User: The target is a CASTOR ACT domain-containing protein from Acidobacteriota.

Target sequence: MAAHDKPPVGLRLWPQTYSVARLLGVPDPLPRLSTADAPVALIVGHDEVSLLAPEEVVRELGSLVERASEGWRAFTVEAVVPLETIGLLAVASRALADVGVPVMVFSSHDTDHFLVPARFLGRALAVLNQAGLERFLPER

Starting minibinder sequence: MEKRYRLWFERDGELVPADVDAEEDPAEAINSSDRYVKVVLVDKATGWVRLGSYDLKEKRVVR

Backbone model:
């Protein structure tokens, strides 16, 4: 096993409530993260600009926001072992879907993220605990 | 020390939150005859999710 001085394998639940917003255009300047390190995703397509961000960030865009879905909570999967991380996201997404929890999944270069509605947070945590938290928690 | 974690306890197939500092909540909310119950811990400052056990008699997280 290649030894890396990596942080523990883990699942991280961000304290912020998230919005998923459809924007009328690309923000200029780009929004700032005022609440620290929570992930923000801006997706620019041909016919759609979407922002996945803490509610405060979305609110600051004002009239640029066409509509938004509010009340999401964000998880980040941070891997110590890439193969396990890949497996966990797939297992987690399937498990959430199987119990009727909506999920939005997106990835950055080194990490995976997903959003679940806040009202399902307890169910999401229960399912994620069954599906894989033990795999990521180094143990003893 | 224990204030830095939010505990999530199983209730009816879902996990529900409780703060260990709210003396009136954890023991009443869990309502278990077992002294130790498994919990999911979320660190309030970092968001890291962990497994642990909660001692209903001593009202503290163990392990």
């Amino acid at each position: 096993m290649a030894a890396h001085d990596k942080p523990p394998v883990g699942l991280r639940l961000w304290p912020q409530t998230y919005s998923v917003a459809r924007l009328l255009g690309v923000p200029d300047p780009l929004p700032r993260l005022s609440t620290a390190d929570a992930p923000v995703a801006l997706i620019v397509g041909h016919d759609e600009v979407s922002l996945l961000a803490p509610e405060e960030v979305v609110r600051e865009l004002g009239s640029l926001v066409e509509r938004a879905s509010e009340g999401w909570r964000a998880f980040t999967v941070e891997a110590v072992v890439p193969l396990e991380t890949i497996g966990l996201l797939a297992v987690a997404s399937r498990a959430l879907a199987d119990v009727g929890v909506p999920v939005m999944v997106f990835s950055s270069h080194d990490t995976d993220h997903f959003l679940v509605p806040a009202r399902f947070l307890g169910r999401a945590l229960a399912v994620l605990n069954q599906a894989g938290l033990e795999r990521f928690l180094p143990e003893r | 020390m224990e204030k830095r974690y939010r505990l999530w306890f199983e209730r009816d197939g879902e996990l529900v939150p409780a703060d260990v500092d709210a003396e009136e909540d954890p023991a009443e909310a869990i309502n278990s005859s077992d002294r130790y119950v498994k919990v999911v811990l979320v660190d309030k400052a970092t968001g890291w999710v962990r497994l642990g056990s909660y001692d209903l008699k001593e009202k503290r997280v163990v392990r």

Advisor: Every structure and effect discussed here is predicted, and none comes from a binding measurement.

User: Before I put the binder substitution E10T on the order sheet, is it predicted to hurt binding?

Advisor: Yes, predicted binding suffers. Threonine replaces an acidic side chain in the first strand, but neither version settles reliably on the target, so contacts cannot explain the drop. The starting design remains the running best.

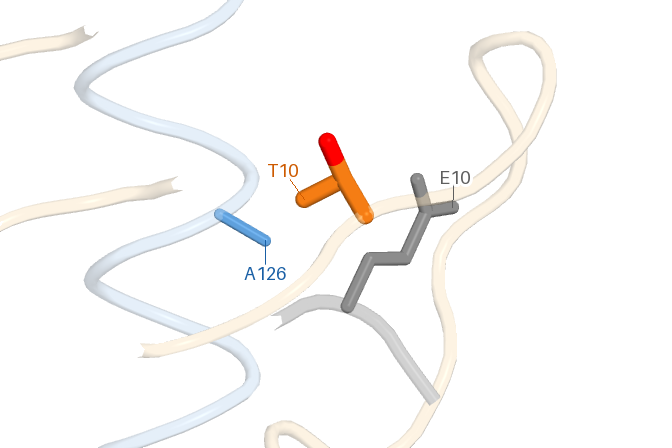
E10T near target Ala126, with the old side chain gray, the new one orange and target residues blue. Each close-up shows one of several predicted models, with close polar atoms joined by dashes; the text counts only contacts that most of the models share.

User: Should L15E be considered a gain-of-binding variant?

Advisor: No, it is predicted to lose binding. A hydrophobic side chain in the second strand becomes charged. With the placement uncertain before and after, the reason is unclear, and Leu15 stays.

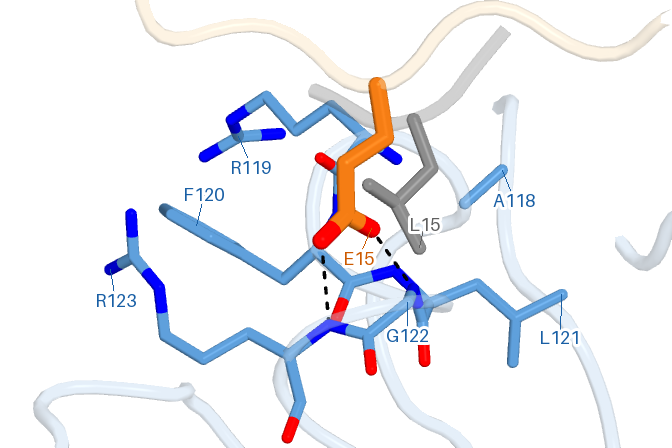
L15E near target Leu121, Gly122 and Arg123, with the old binder overlaid on the new pose.

User: Explain how R50K changes binding.

Advisor: It leaves predicted binding about as is. Lysine preserves the positive charge in the fourth strand, and the binder still finds no convincing position. The substitution is not kept.

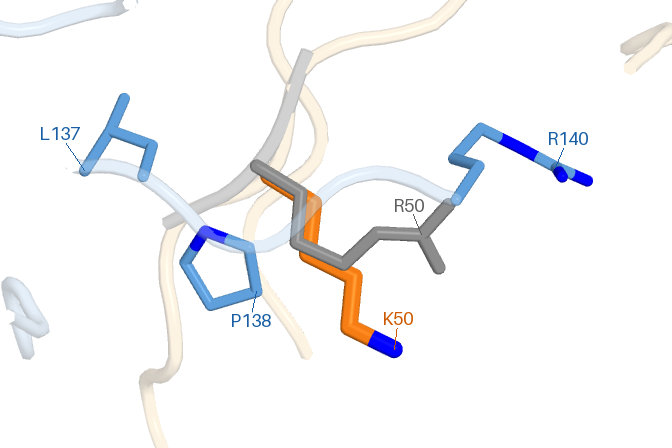
R50K near target Leu137, Pro138 and Arg140.

User: I'd welcome your opinion on whether P26A pushes the affinity up or down.

Advisor: Up, and by a lot, in the prediction. The binder now has a credible pose, although Ala26, in its first helix, makes no lasting contact with the target. Alanine favors helices and restores the backbone NH that proline lacks, so the benefit may come through the binder's own fold. This candidate becomes the running best.

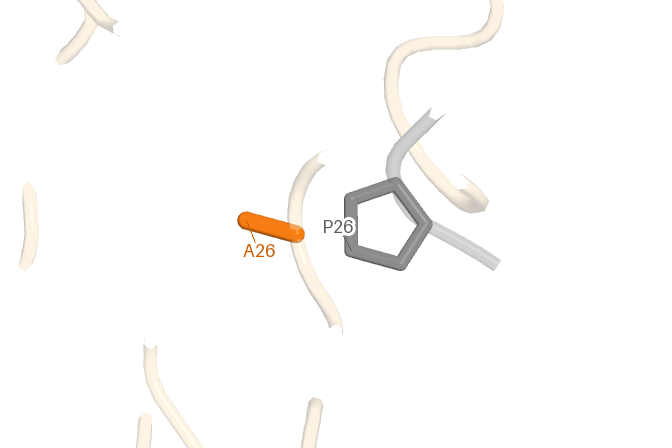
P26A, with the old binder overlaid on the new pose and no target residue close enough to draw.

User: With Ala26 in place, does E10T impair binding?

Advisor: No, predicted binding is left essentially intact. Glu10 only grazes target Gln130, and Thr10 has no persistent partner. Binder Arg63 also loses its hydrogen bond to the backbone of target Pro138, at no evident cost. The running best is unchanged.

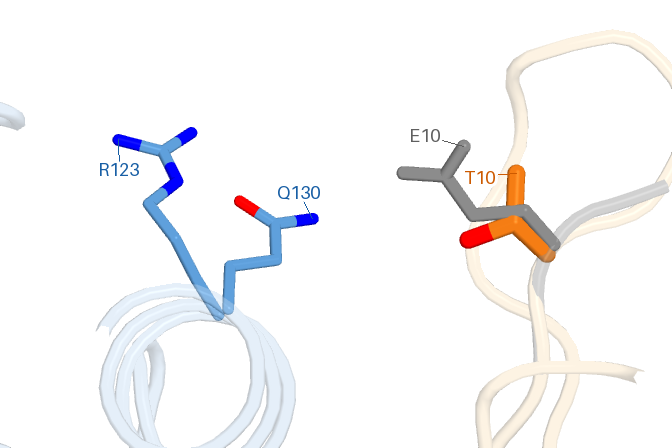
E10T near target Arg123 and Gln130.

User: What's the effect of L51K with R63M?

Advisor: Negative, and strongly so, as modelled. In the running best, Leu51 of the fourth strand rests against target Asn129, Leu133 and Glu134. The terminal Arg63 hydrogen-bonds to the backbone of target Glu134, Leu137 and Pro138. The candidate has no dependable pose. Lysine brings charge to a packing site and methionine cannot donate side-chain hydrogen bonds, so either could be responsible. Both are dropped.

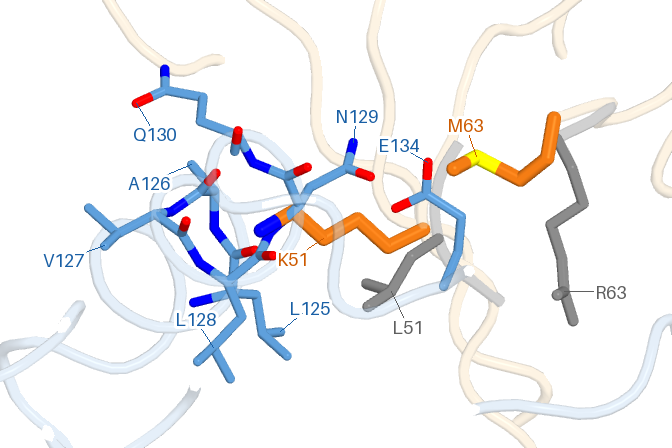
L51K and R63M, overlaid on the earlier pose, with target residues including Leu125, Asn129 and Glu134.

User: Before I order E10T together with P17E, does the pair hurt binding?

Advisor: No, it is predicted to help greatly. Thr10 gives up the faint contact with target Gln130, and position 17, in the second strand, has no regular target contact as either proline or glutamate. Elsewhere, binder Leu51 gains packing on target Leu11, while binder Leu15 leaves target Ala126.

E10T alone is neutral on this background, which points to P17E, by itself or in combination with it. Removing a proline may let the strand take a better shape. Both substitutions join Ala26 in the running best.

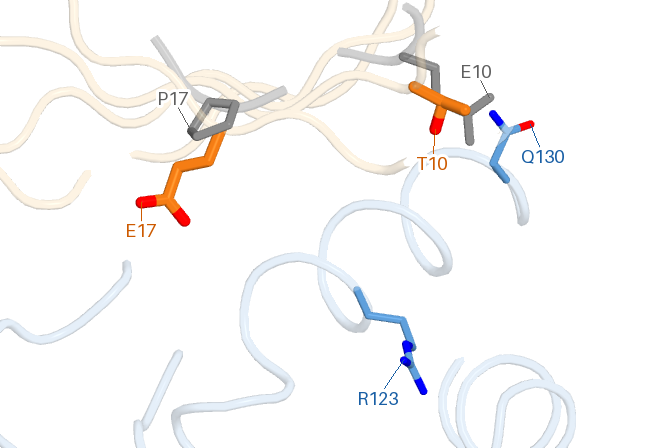
E10T and P17E, with target Arg123 and Gln130.

User: Does T46Y count as a gain-of-binding variant?

Advisor: No, the predicted loss is large. Thr46 lies in the loop before the fourth strand, where its backbone hydrogen-bonds to target Arg12. With tyrosine, no reliable pose remains. Since that bond uses the binder's backbone, the bulky ring may act by disturbing the loop's shape. Thr46 stays.

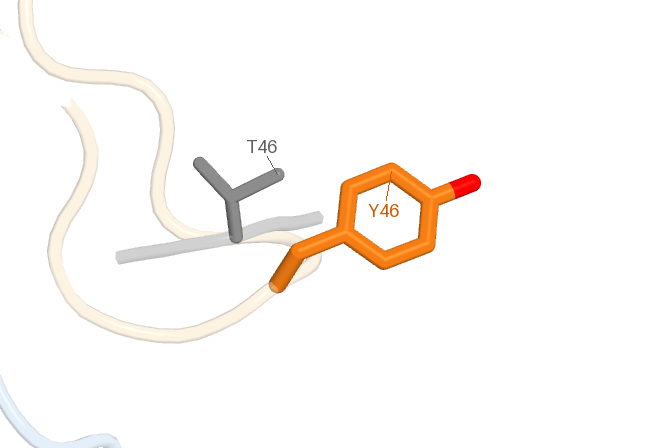
T46Y, overlaid on the earlier pose, with no target residue close enough to draw.

User: Briefly, how does V40I with G47A change binding?

Advisor: It severely erodes predicted binding. Val40, in the third strand, sits against target Leu125 and Asn129. Gly47 opens the fourth strand with a backbone-to-backbone hydrogen bond to target Leu13. Each substitution adds just one carbon, yet the binder's placement becomes uncertain. Crowding at 40 or backbone strain at 47 could explain it, and the pair cannot tell them apart. Neither is kept.

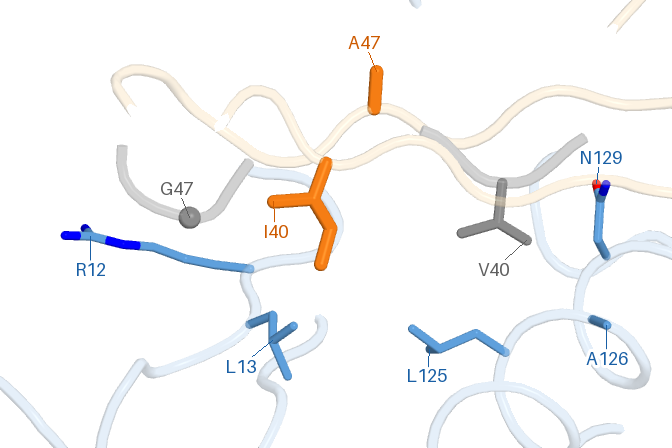
V40I and G47A, overlaid on the earlier pose, with target Arg12, Leu13, Leu125, Ala126 and Asn129.

User: In your opinion, does L15E with W48Y push the affinity up or down?

Advisor: Well down, by prediction. Leu15 lies against target Gly122 and Arg123, whereas Glu15 keeps only Arg123 and adds a hydrogen bond to its backbone. Trp48, in the fourth strand, covers target Val9, Gly10, Leu11 and Arg12, but the smaller Tyr48 merely brushes three of them. Lost packing probably outweighs the new bond, though each substitution's share is unknown. The running best stands.

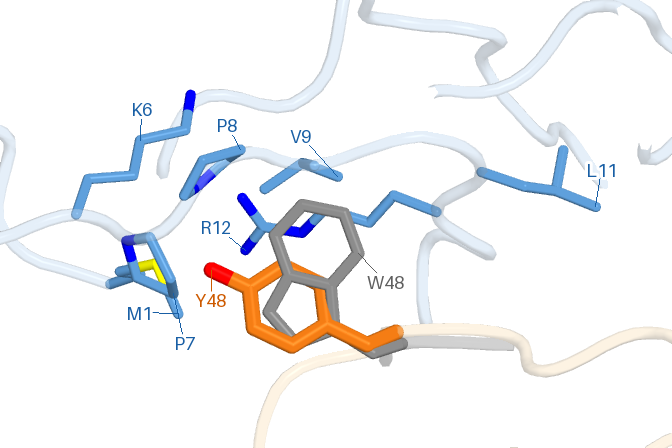
W48Y near target Pro8, Val9, Leu11 and Arg12.

User: Does R63D impair binding?

Advisor: Yes, predicted binding is impaired. Arg63 hydrogen-bonds to the backbone of target Glu134, Leu137 and Pro138 and leans on Glu134 and Glu139. Asp63 holds none of these contacts, and binder Leu51 slips off target Leu11. A short, negative side chain seems a poor match for backbone carbonyls flanked by glutamates. Arg63 stays.

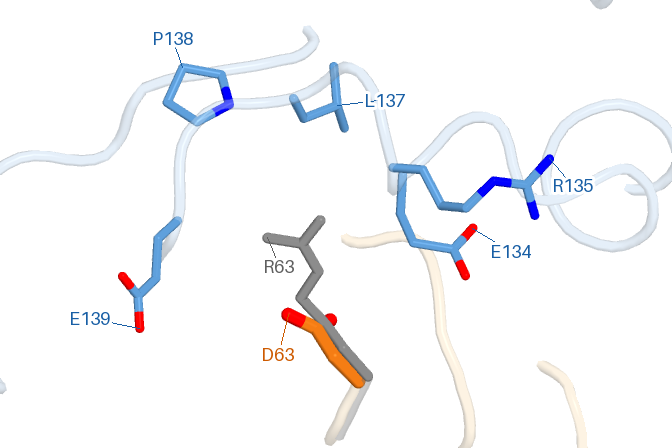
R63D near target Glu134, Leu137, Pro138 and Glu139.

User: What's the effect of V49Q with R63N?

Advisor: Negative, with a large predicted loss. Val49 pairs its backbone with target Leu11 and packs against Leu11, Arg12 and Leu13, while Arg63 holds the target's tail. The candidate has no trustworthy pose. Glutamine puts a polar group among leucines, and asparagine lacks arginine's reach and charge, so both may contribute. Neither is carried forward.

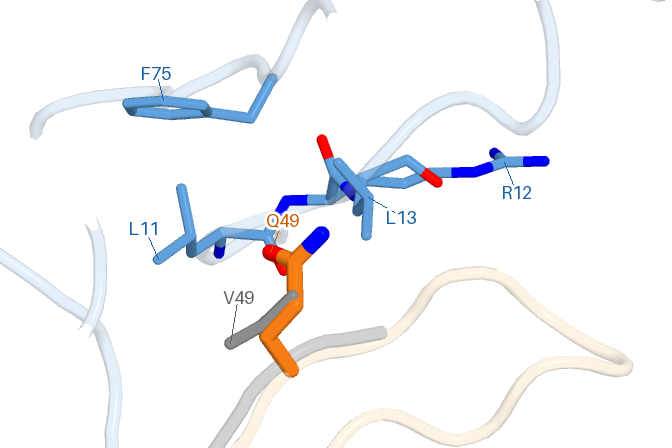
V49Q, overlaid on the earlier pose, near target Leu11, Arg12, Leu13 and Phe75.

User: Before V40L goes on the order sheet, does it hurt binding?

Advisor: Yes, predicted binding suffers badly. Leu40 keeps valine's contacts with target Leu125 and Asn129 and adds Ala126, but binder Val49 loses its packing on target Leu13. The longer side chain may wedge the binder's sheet out of position, which would also fit the result for the pair containing isoleucine here. Val40 stays.

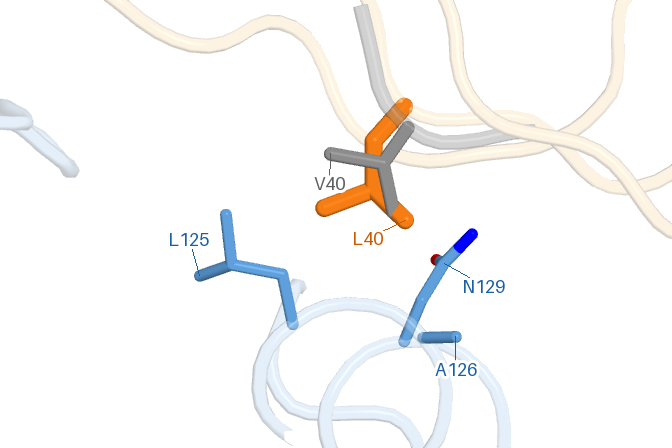
V40L near target Leu125, Ala126 and Asn129.

User: Should I consider V39H a gain-of-binding variant?

Advisor: No, it is expected to lose binding. Both valine and histidine hydrogen-bond to target Asn129 through their backbone, so the contacts don't explain the loss. Valine may simply support the third strand better, and it is retained.

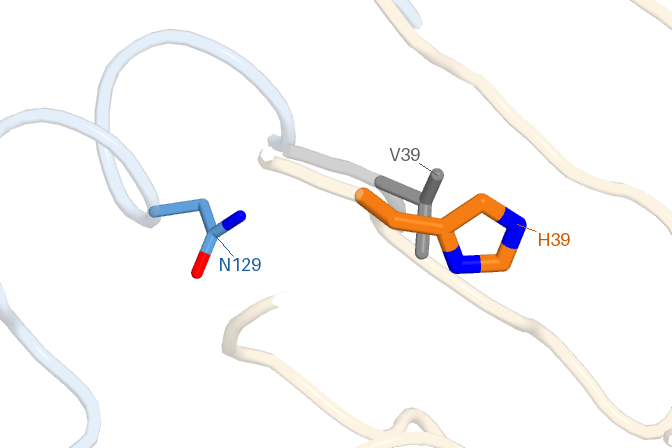
V39H near target Asn129.

User: Explain briefly how V42E changes binding.

Advisor: It sharply erodes predicted binding. Val42, in the third strand, packs against target Leu13, which Glu42 hardly reaches. Binder Trp8 also loses target Leu121, and a new salt bridge from binder Lys38 to target Glu134 does not compensate. The charge probably disrupts a hydrophobic patch, so Val42 stays.

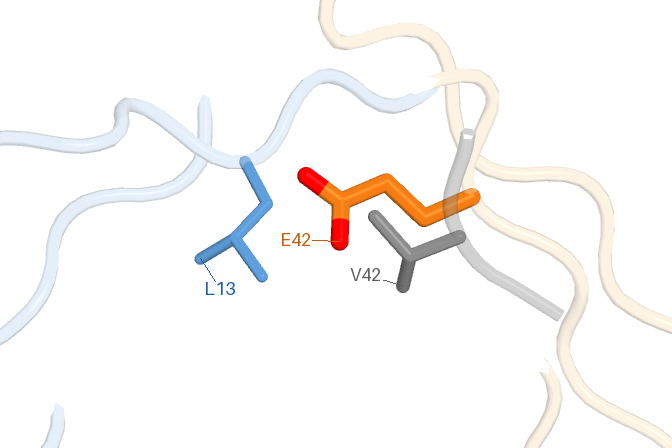
V42E near target Leu13.

User: Which way do you think W48Y with L51A pushes the affinity?

Advisor: Far down, in the model. Of the stretch from target Val9 to Arg12 that Trp48 covers, Tyr48 holds only Arg12. Ala51 keeps target Asn129 and Leu133 but loses Leu11 and Glu134. Binder Val49 also comes away from target Leu13, and binder Arg63 from target Glu134, although the Lys38 salt bridge appears again. Shrinking two side chains seems to loosen the whole interface, but neither can be blamed alone. Both are discarded.

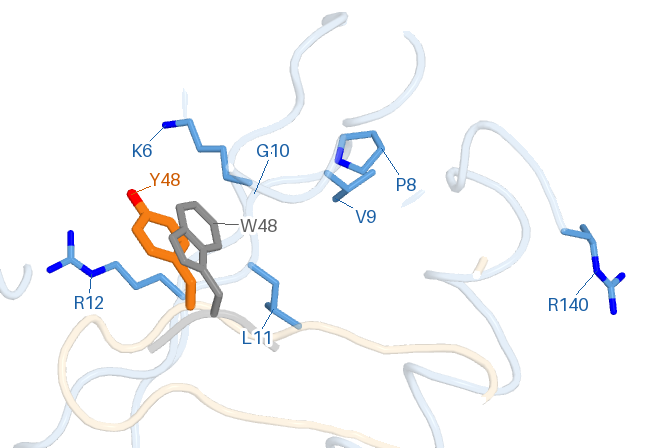
W48Y near target Val9, Gly10, Leu11 and Arg12.

User: Does K38A with G52L impair binding?

Advisor: Yes, predicted binding is heavily impaired. Lys38, in the third strand, skims target Asn129 and Glu134, and Ala38 skims only Asn129. Position 52, in the loop after the fourth strand, keeps its backbone hydrogen bond to Asn129. Binder Arg63, however, loses its bonds to target Glu134 and Leu137 and its packing on Glu139. Replacing the flexible glycine might redirect the end of the chain, or the missing lysine might matter. Neither substitution is kept.

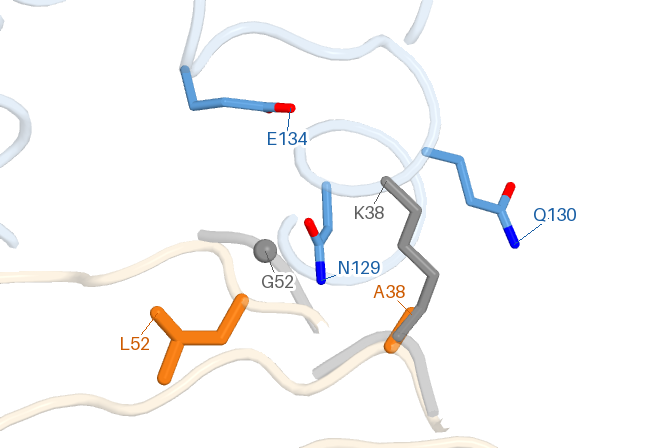
K38A and G52L near target Asn129, Gln130 and Glu134.

User: Which design is best overall, and what does this target want from a binder?

Advisor: The best carries E10T, P17E and P26A. It has a confidently modelled interface and is predicted to bind far better than the start.

Final sequence: MEKRYRLWFTRDGELVEADVDAEEDAAEAINSSDRYVKVVLVDKATGWVRLGSYDLKEKRVVR

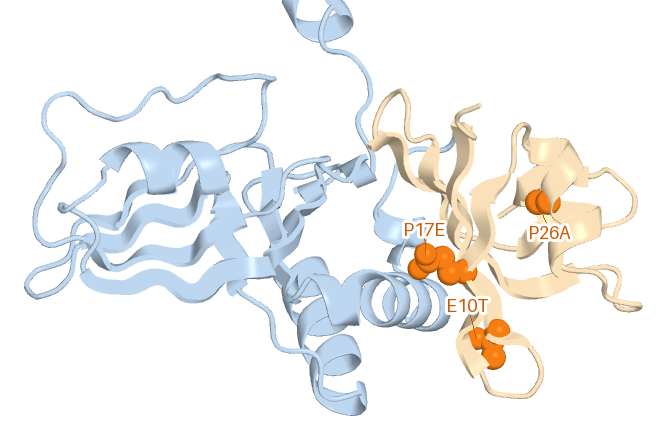
The final complex, with the target pale blue, the binder pale orange and the substituted side chains as orange spheres.

The predictions favor a binder strand that pairs with the target's strand from Leu11 to Leu13. Binder Gly47 and Val49 provide that pairing, and the backbone of Thr46 holds target Arg12. Around it they favor hydrophobic side chains of the right size: the broad ring of Trp48 over target residues 9 to 12, compact Val42 and Val49 against target Leu13, and Leu51 spanning target Leu11 and Leu133.

Along the target's helix, binder Trp8, Leu15 and Val40 cover the face from Leu121 to Asn129, and the backbones of Val39 and Gly52 hydrogen-bond to Asn129. At position 63, a long, positive hydrogen-bond donor suits the target's acidic tail.

The predictions disfavor extra bulk at binder positions 40 and 46, histidine at 39, and acidic residues at 42 and 63. On the weaker evidence of paired substitutions, they also disfavor shrinking Trp48 or Leu51, making Leu15, Val49 or Leu51 polar, and replacing Gly47 or Gly52. An added contact or salt bridge does not make up for lost packing in these candidates, and both large predicted gains come with removing a proline away from the interface.